# A nanobody against a polymerase beta nucleotidyltransferase domain-containing protein

Target sequence: MELEKLPKSIQDELNIAKEIILTAGAKEIYIFGSIARGDYSDNSDIDLAIIGLEKSKFFHVYGELLEKLRHDIDVIGLDYDNEFSTELKKSGTLIRVA

Starting nanobody (VHH) sequence: QVQLQESGGGLVQAGGSLRLSCATSTHISSLRYVAWFRQAPGKEREFVAVLLIRQGLTDYANSVKNRFTISRDNAKNTVYLQMNSLKPEDTAVYYCAASQRRIRFYESGSYDNWGQGTQVTVSS

Computed backbone of the complex, before any changes:
């Protein structure tokens, strides 16, 4: 999928999210879910998987995203080594955005 | 629809411990959030603890931090609230709530799925 073909509203939200997440120290950012599958609209939820964000910073980063973004957003630590992240790495579609 | 059932409440002396259970009708991994709220007589329902399922993270109200621990047992489809060093001000009906949708998980009004509650009474 080409990210530049996404709705501008989603592209703008992704740019805001990338800046917040990278500033907090994350190394990699991926999209997953409906956007990654190509099944999206202007109001689609934004699902992000990240690598390198320390767990101690997660709630601050998530709170900042909820405050500044208009789309419903979910963020998961791909390297937090839990059941969901393991299944996502094994069988999910991940598209790198940073 | 997720069905929730709390258990484990009771009467305990100050300084004591209780473990609450919240049995879920679905596999826990299908949920996004499981939270505990509590409501004392004449007060609004307040946040106690949350488990972010997909993130594998937990958070707590300041009033219970370091005394309460939320945990899960996937095989039993059960979420727990271990309550240690209990105080009379912890006396309340404790409610389990859950969501499969992304919501504002600190806010009781955001949850659509609730248990019936279990009474915890802490005597001085």
């Amino acid at each position: 999928m080409e990210l530049e073909k996404l709705p501008k509203s989603i592209q703008d939200e992704l740019n805001i999210a990338k800046e917040i997440i990278l500033t907090a120290g994350a190394k990699e950012i991926y999209i997953f879910g409906s956007i990654a599958r190509g099944d999206y609209s202007d109001n689609s939820d934004i699902d992000l998987a990240i690598i390198g964000l320390e767990k101690s910073k997660f709630f601050h980063v998530y709170g900042e995203l909820l405050e500044k973004l208009r789309h419903d957003i979910d963020v998961i630590g791909l390297d937090y080594d839990n059941e969901f992240s393991t299944e996502l790495k094994k069988s999910g579609t991940l598209i790198r955005v940073a | 629809q997720v069905q929730l059932q709390e258990s484990g409440g009771g009467l305990v002396q100050a300084g004591g411990s209780l473990r609450l259970s919240c049995a879920t009708s679905t596999h826990i991994s299908s949920l996004r959030y499981v939270a505990w709220f509590r409501q004392a007589p004449g007060k609004e329902r307040e946040f106690v603890a949350v488990l972010l399922i997909r993130q594998g993270l937990t958070d707590y109200a300041n009033s219970v931090k370091n005394r309460f621990t939320i945990s899960r047992d996937n095989a039993k489809n059960t979420v727990y609230l271990q309550m240690n060093s209990l105080k009379p001000e912890d006396t309340a009906v404790y409610y389990c709530a859950a969501s499969q949708r992304r919501i504002r998980f600190y806010e009781s009004g955001s949850y659509d799925n609730w248990g019936q509650g279990t009474q915890v009474t802490v005597s001085s």

The site on this polymerase beta nucleotidyltransferase domain-containing protein combined a helical face, bearing Phe58, Phe59, Tyr62, Leu66 and Glu67, with a strand running from Ile73 to Gly77. Target Tyr80, Asn82 and Phe84 lay nearby, as did the acidic Asp45, Asp47, Asp72 and Asp74. The nanobody approached with its three binding loops, CDR1, CDR2 and CDR3.

All structures and binding effects described here came from computation, not experiment. Numbering is sequential along each chain and follows no antibody scheme. Residues belong to the nanobody unless identified as the target's. Each candidate was made from, and compared with, the best design so far, called the working design.

## 1. Positions 52 and 57

Changing Leu52 to Thr and Leu57 to Ile, both in CDR2, gave a candidate that ranked worse. Thr52 still met target Phe59, but Ile57 held only target Phe58 and Phe59, giving up the leucine's contacts with target Lys55 and Tyr80. Branching closer to the backbone may have fitted this surface less well.

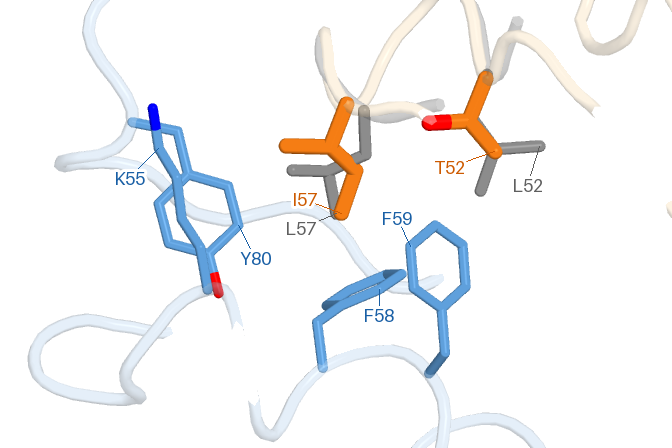
Leu57 to Ile and Leu52 to Thr beside target Lys55, Phe58, Phe59 and Tyr80, with old side chains gray, new ones orange and target residues blue. Only one of the repeated predictions is pictured each time, with dashes for its possible hydrogen bonds; the text counts only contacts that most of the models share.

## 2. Positions 52 and 59

With Leu52 to Phe and Asp59 to Gln, the design again ranked worse. Phe52 spread from target Phe59 onto Phe58 and Tyr62, and Gln59 kept the aspartate's contact with target Phe59. However, Phe105 in CDR3 lost its hold on that same ring, so the larger residue at 52 may have crowded a neighbor.

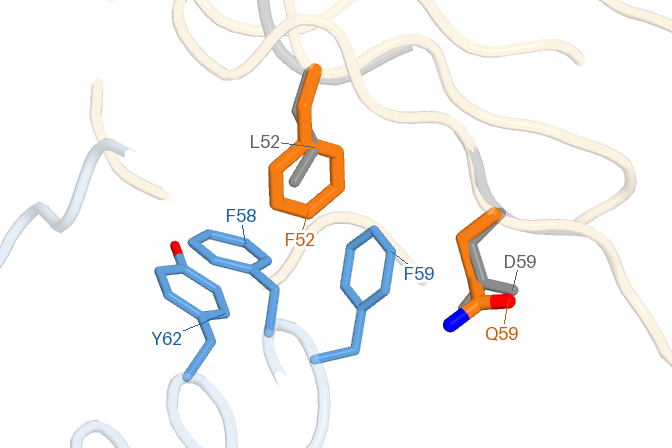
Leu52 to Phe and Asp59 to Gln near target Phe58, Phe59 and Tyr62.

## 3. Positions 33 and 106

Tyr33 to Asp in CDR1, with Tyr106 to Lys in CDR3, ranked about the same. Tyr33 had only grazed target Tyr62 and Asp74, and Tyr106 target Phe59. Neither replacement made a lasting contact, and apparently little had been given up. The starting sequence remained the working design.

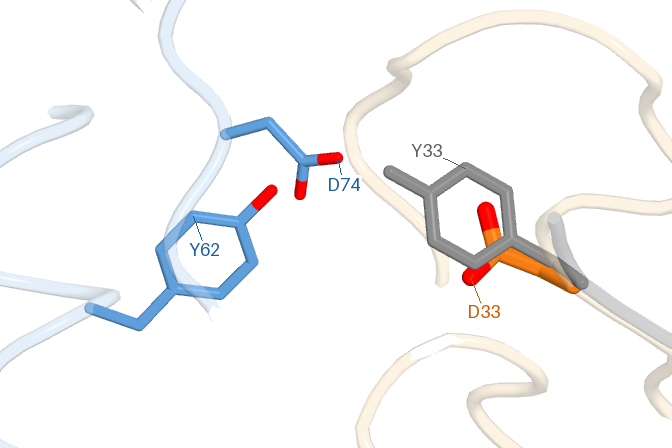
Tyr33 to Asp near target Tyr62 and Asp74.

## 4. Positions 55 and 104

The candidate carrying Gln55 to Arg and Arg104 to Ile ranked far worse, and could not be placed reliably on the target. Gln55, in CDR2, had rested against target Phe58 and Ile76 while hydrogen bonding to target Asp74, Asn82 and the Val75 backbone. Arg104 had merely brushed target Leu66. A long, positive side chain at the closely engaged position 55 was the likelier cause.

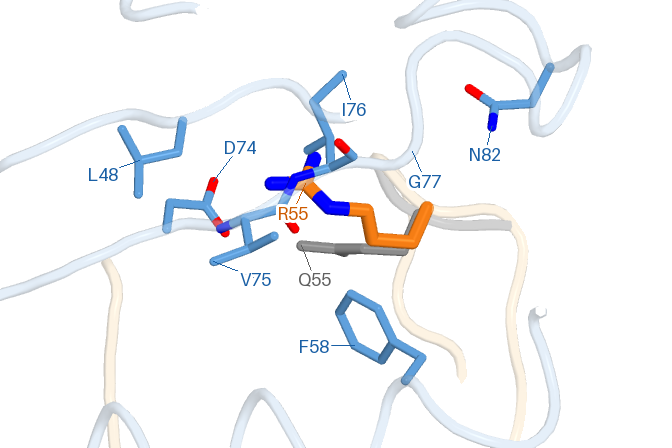
Gln55 to Arg, with the variant laid onto the earlier design's pose, among target Phe58, Asp74, Val75, Ile76 and Asn82.

## 5. Positions 102 and 107

Arg102 to Ser and Glu107 to Ser, both in CDR3, ranked better and became the working design. Ser102 stayed against target Asp72 and Ile73 but surrendered the arginine's salt bridges to target Asp45 and Asp47. Position 107 had no stable contact before or after.

Meanwhile Leu52 reached target Tyr62, Phe105 reached target Leu66, and Arg104 hydrogen bonded to that leucine's backbone. A smaller residue at 102 perhaps let the loop settle against the helix. Exposed salt bridges can be worth little, since charged groups must shed water to form them.

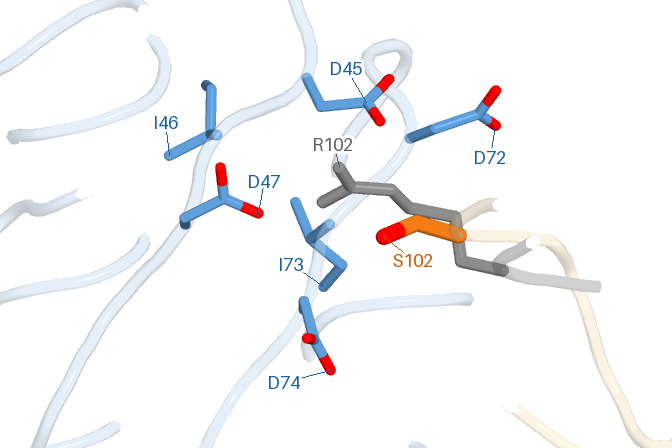
Arg102 to Ser beside target Asp45, Asp47, Asp72, Ile73 and Asp74.

## 6. Positions 32 and 33

The CDR1 substitutions Arg32 to His and Tyr33 to Phe also ranked better and were carried forward. His32 gave up the salt bridge to target Asp74. Tyr33 had by now been hydrogen bonding to target Tyr62, whereas Phe33 lay against that ring, and Ser102 gained a hydrogen bond to it. Removing the hydroxyl may have freed target Tyr62 for the serine. Leu52 also added target Phe58, and Arg104 traded its backbone hydrogen bond for contact with target Glu67.

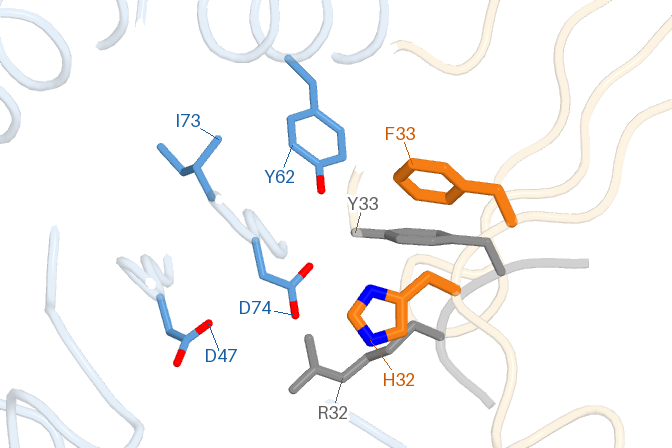
Tyr33 to Phe and Arg32 to His near target Asp47, Tyr62, Ile73 and Asp74.

## 7. Positions 52 and 103

Shortening Leu52 to Ala and Ile103 to Val ranked worse. Ala52 retained target Phe59 but lost Phe58 and Tyr62, while position 103 remained at the fringe of target Leu66. Arg101 also lost a salt bridge to target Asp72, and Arg104 left target Glu67, so the cost may have arisen in either loop.

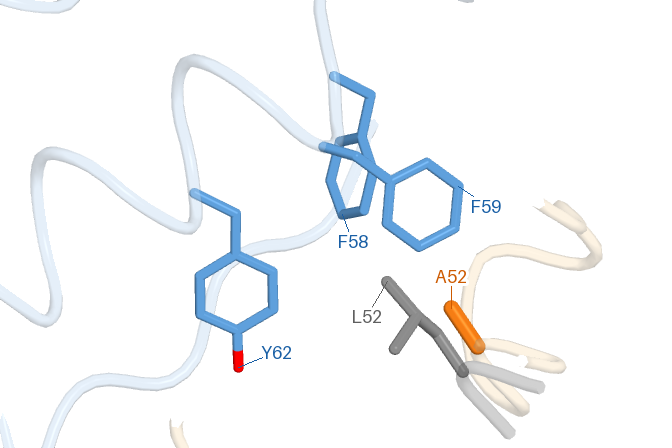
Leu52 to Ala beside target Phe58, Phe59 and Tyr62.

## 8. Positions 50 and 103

Enlarging Val50 to Ile and Ile103 to Phe ranked far worse. Both added contact, Ile50 with target Phe59 and Phe103 with target Leu66 and Glu67, but Arg104 came away from target Leu66. The new ring may have competed with the arginine, although the contacts did not account for so large a fall.

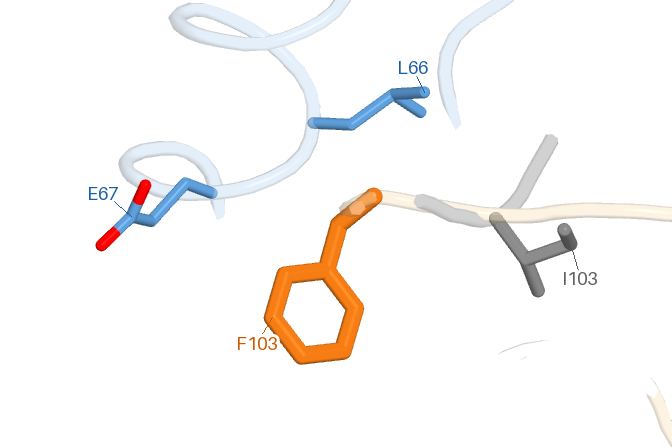
Ile103 to Phe, with the old binder laid onto the new pose, beside target Leu66 and Glu67.

## 9. Positions 104 and 105

A far worse ranking followed Arg104 to Leu and Phe105 to Tyr. Leu104 still lay against target Leu66 and Glu67, but offered no charge to complement the glutamate. Phe105 had covered target Phe59, Tyr62, Gly63 and Leu66. Tyr105 lost the glycine, and Ser102 lost its hydrogen bond to target Tyr62. Glycine leaves a flat spot on a helix, where an added hydroxyl may have disturbed the ring's seating.

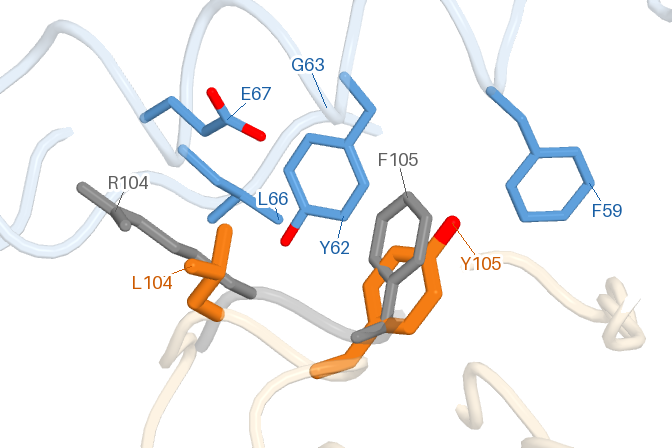
Phe105 to Tyr and Arg104 to Leu along target Phe59, Tyr62, Gly63, Leu66 and Glu67.

## 10. Positions 52 and 56

Leu52 to Asp with Gly56 to Asp left the ranking essentially unchanged, and neither was adopted. Asp52 kept only target Phe59, and Asp56 found no steady partner. Val50 gained target Phe59, Leu57 regained target Lys55, and Gln55 moved its hydrogen bond from the target's Val75 backbone to that of Gly77. Evidently a large hydrophobic residue was not essential at 52.

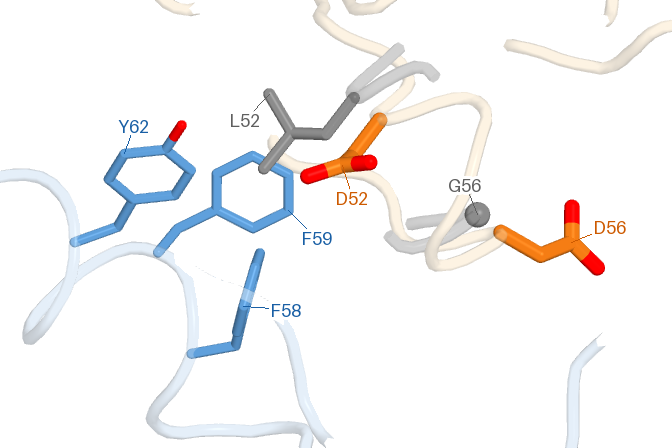
Leu52 to Asp and Gly56 to Asp, with target Phe58, Phe59 and Tyr62.

## 11. Positions 54 and 55

Arg54 to Tyr with Gln55 to Trp ranked far worse, and no dependable binding position emerged. Arg54 had formed a salt bridge with target Asp74 and leaned on target Phe84. Tyrosine could not supply that charge, and tryptophan was probably too bulky for the niche beside the strand.

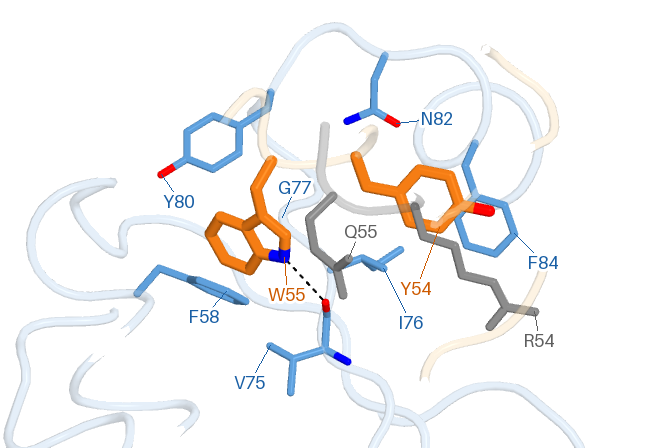
Gln55 to Trp and Arg54 to Tyr near target Phe58, Ile76, Asn82 and Phe84.

## 12. Positions 104 and 105

Substituting Arg104 to Ile and Phe105 to Val ranked worse. Ile104 only skimmed target Leu66, and Val105 made none of the phenylalanine's contacts, probably being too short to reach the helix. The complex was still modelled with Ile104 present, which pointed further to Arg55 as the main problem in candidate 4.

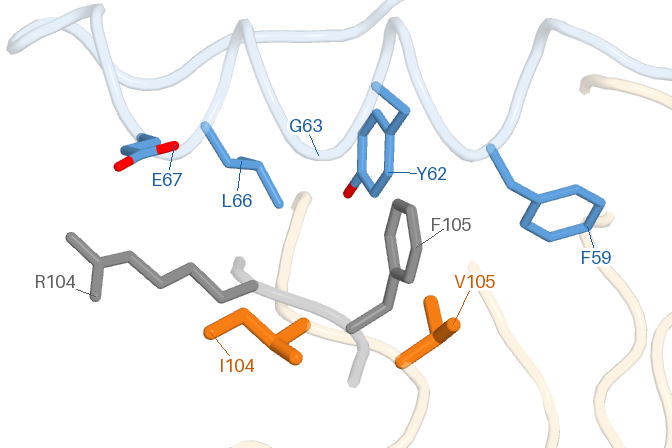
Phe105 to Val and Arg104 to Ile facing target Phe59, Tyr62, Gly63, Leu66 and Glu67.

## 13. Positions 59 and 104

When Asp59 to Gly was paired with Arg104 to Ser, the candidate ranked far worse. Gly59 hardly met target Phe59, while Ser104 lost target Glu67 and nearly lost Leu66. Each substitution removed a side chain's reach across the interface, and either could have been responsible.

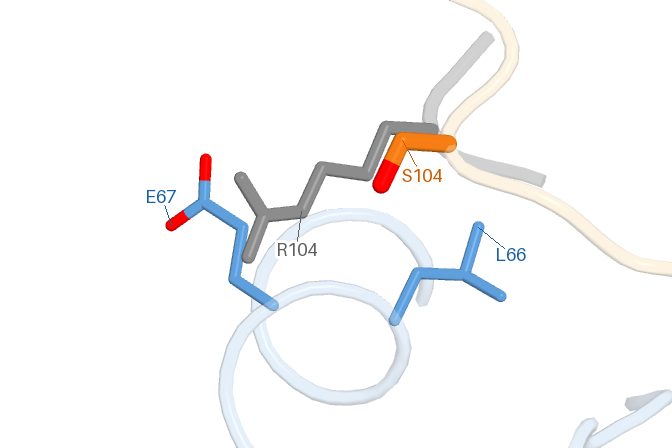
Arg104 to Ser opposite target Leu66 and Glu67.

## 14. Positions 101 and 103

Arg101 to Leu and Ile103 to Leu ranked far worse. Leu101 lost the salt bridge to target Asp72 and made no replacement contact, while Leu103 stayed as marginal to target Leu66 as before. So small a change in contacts did not explain the size of the drop.

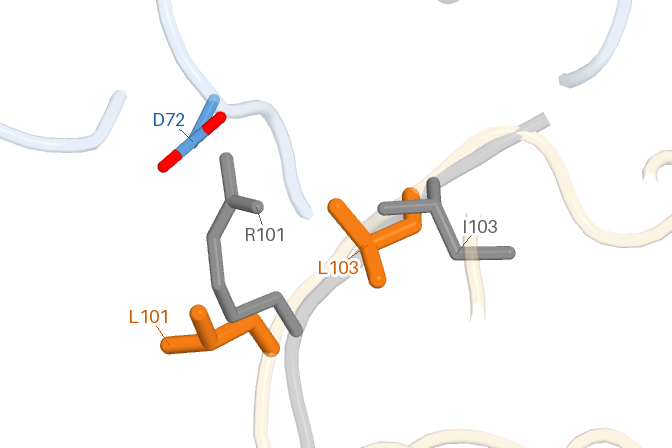
Arg101 to Leu and Ile103 to Leu, with target Asp72.

## 15. Positions 101 and 102

The pair Arg101 to Ser and Ser102 to Ile ranked worse. The salt bridge to target Asp72 disappeared again. Ile102 lay along target Asp72, Ile73 and Asp74 but could not reproduce the serine's hydrogen bonds to target Tyr62 and the Ile73 backbone. Arg104 also left the helix, consistent with bulk at 102 shifting the loop.

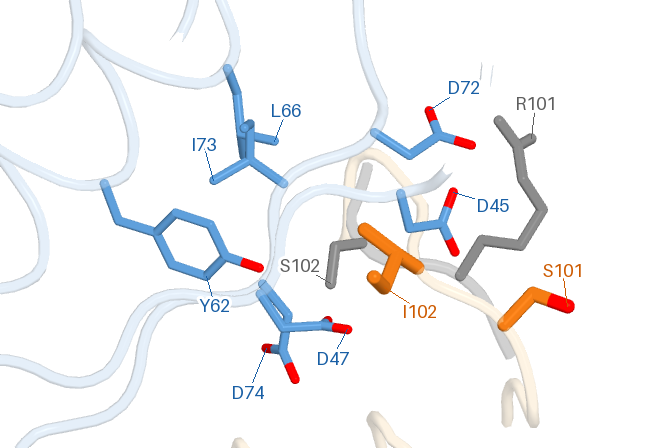
Ser102 to Ile and Arg101 to Ser near target Tyr62, Asp72, Ile73 and Asp74.

## 16. Positions 101 and 105

Combining Arg101 to Tyr with Phe105 to Ile ranked far worse. Tyr101 made no persistent contact in place of the salt bridge. Ile105 kept target Phe59 and Tyr62 but missed Gly63 and Leu66, and Ser102 no longer bonded to target Tyr62. A branched side chain seemed a poor stand-in for the flat ring.

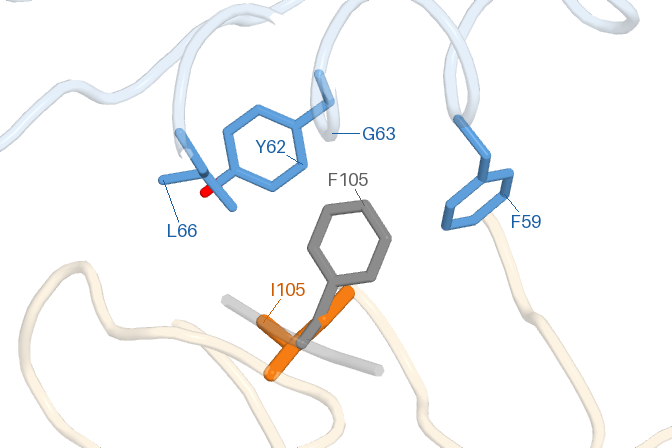
Phe105 to Ile against target Phe59, Tyr62, Gly63 and Leu66.

## 17. Positions 57 and 102

Leu57 to Phe, with the reversion Ser102 to Arg, ranked far worse. Phe57 kept the leucine's partners and added target Lys55. Arg102 recovered its salt bridges to target Asp45 and Asp47, but the serine's hydrogen bonds were gone, Arg101 lost target Asp72 and Arg104 lost target Leu66. This agreed with candidate 5, though Phe57 may have shared the blame.

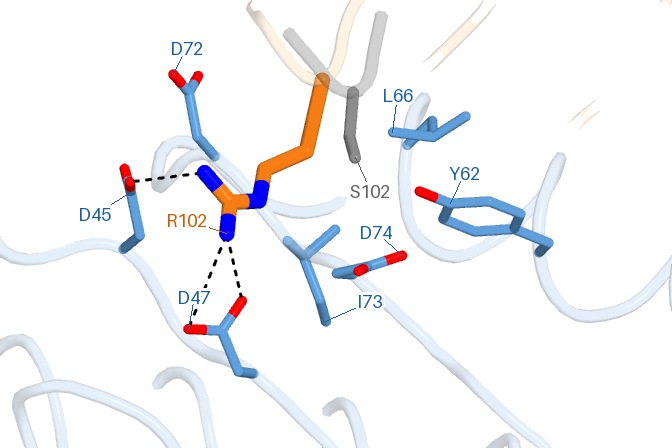
Ser102 to Arg among target Asp45, Asp47, Tyr62, Asp72, Ile73 and Asp74.

## 18. Positions 52 and 55

Leu52 to Asp together with Gln55 to Glu ranked better and became the working design. Asp52 again kept only target Phe59. Glu55 preserved the glutamine's fit against target Phe58 and Ile76, but left target Asp74 and Val75 and hydrogen bonded to target Asn82 and the Gly77 backbone. A carboxylate is well suited to accepting a bond from a backbone NH.

His32 gained a hydrogen bond to target Tyr62, while Arg101 lost its salt bridge. Since Asp52 had been neutral in candidate 10, Glu55 was the likelier source of the gain, though it was never tested alone.

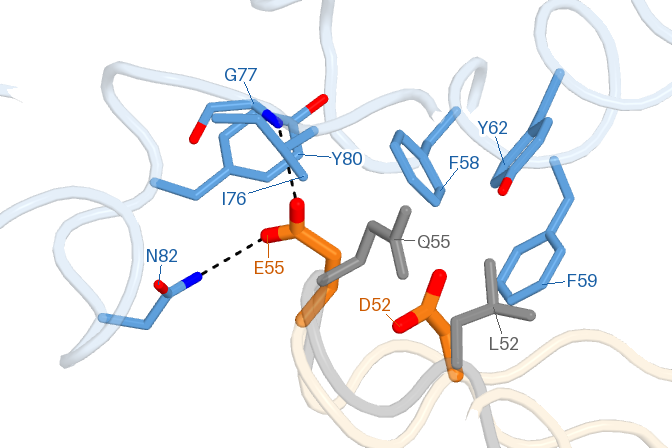
Gln55 to Glu and Leu52 to Asp beside target Phe58, Phe59, Ile76, Gly77 and Asn82.

## 19. Positions 33 and 55

With Phe33 to Asn and Glu55 to Asp, the candidate ranked far worse and had no reliably predicted position on the target. Asn33 removed the ring that had met target Tyr62. Asp55 kept the charge but was a methylene shorter, perhaps too short to reach target Gly77 and Asn82. The earlier tolerance of Asp33, in a different background, cast more suspicion on position 55.

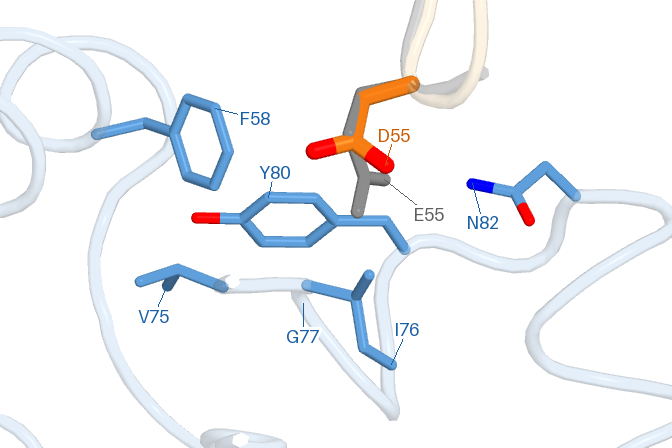
Glu55 to Asp, with the variant laid onto the earlier design's pose, near target Phe58, Ile76, Gly77 and Asn82.

## What the predictions favored

Candidate 18 was the best overall. It ranked far better than the start, with a confidently predicted interface, and carried His32, Phe33, Asp52, Glu55, Ser102 and Ser107.

Final sequence: QVQLQESGGGLVQAGGSLRLSCATSTHISSLHFVAWFRQAPGKEREFVAVLDIREGLTDYANSVKNRFTISRDNAKNTVYLQMNSLKPEDTAVYYCAASQRSIRFYSSGSYDNWGQGTQVTVSS

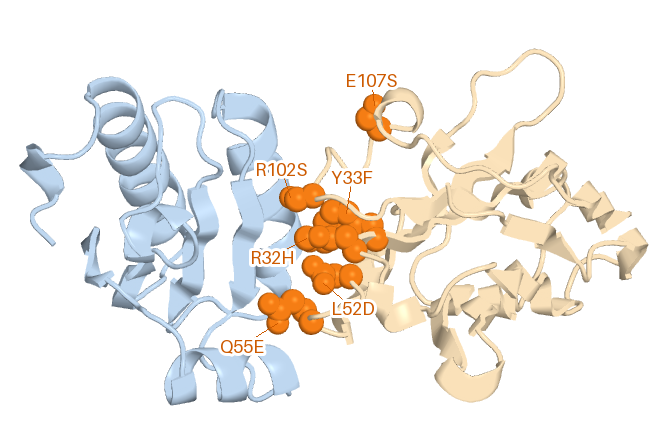
The final complex, with the target pale blue, the nanobody pale orange and the side chains that differ from the start as orange spheres.

Because substitutions came in pairs, the preferences are inferences. On the target's helix, the predictions favored a plain aromatic ring at 105 over Phe59, Tyr62, Gly63 and Leu66, leucine at 57 against Phe58, Phe59 and Tyr80, and arginine at 104, which ended in a salt bridge with Glu67. Target Tyr62 was best served by Phe33 alongside hydrogen bonds from His32 and a small, polar Ser102. Val50, Asp52 and Asp59 bordered target Phe59, and position 52 showed no simple rule of size or polarity.

Beside the target's strand, the predictions favored a polar side chain of glutamate or glutamine length at 55, with Arg54 paired to target Asp74. Arg101 appeared worth keeping, although its salt bridge did not persist. The changes to avoid were a larger or shorter residue at 55, bulk at 102 or 103, and replacement of Arg104 or Phe105. Additional contacts or salt bridges did not in themselves improve predicted binding, particularly where neighboring residues lost theirs.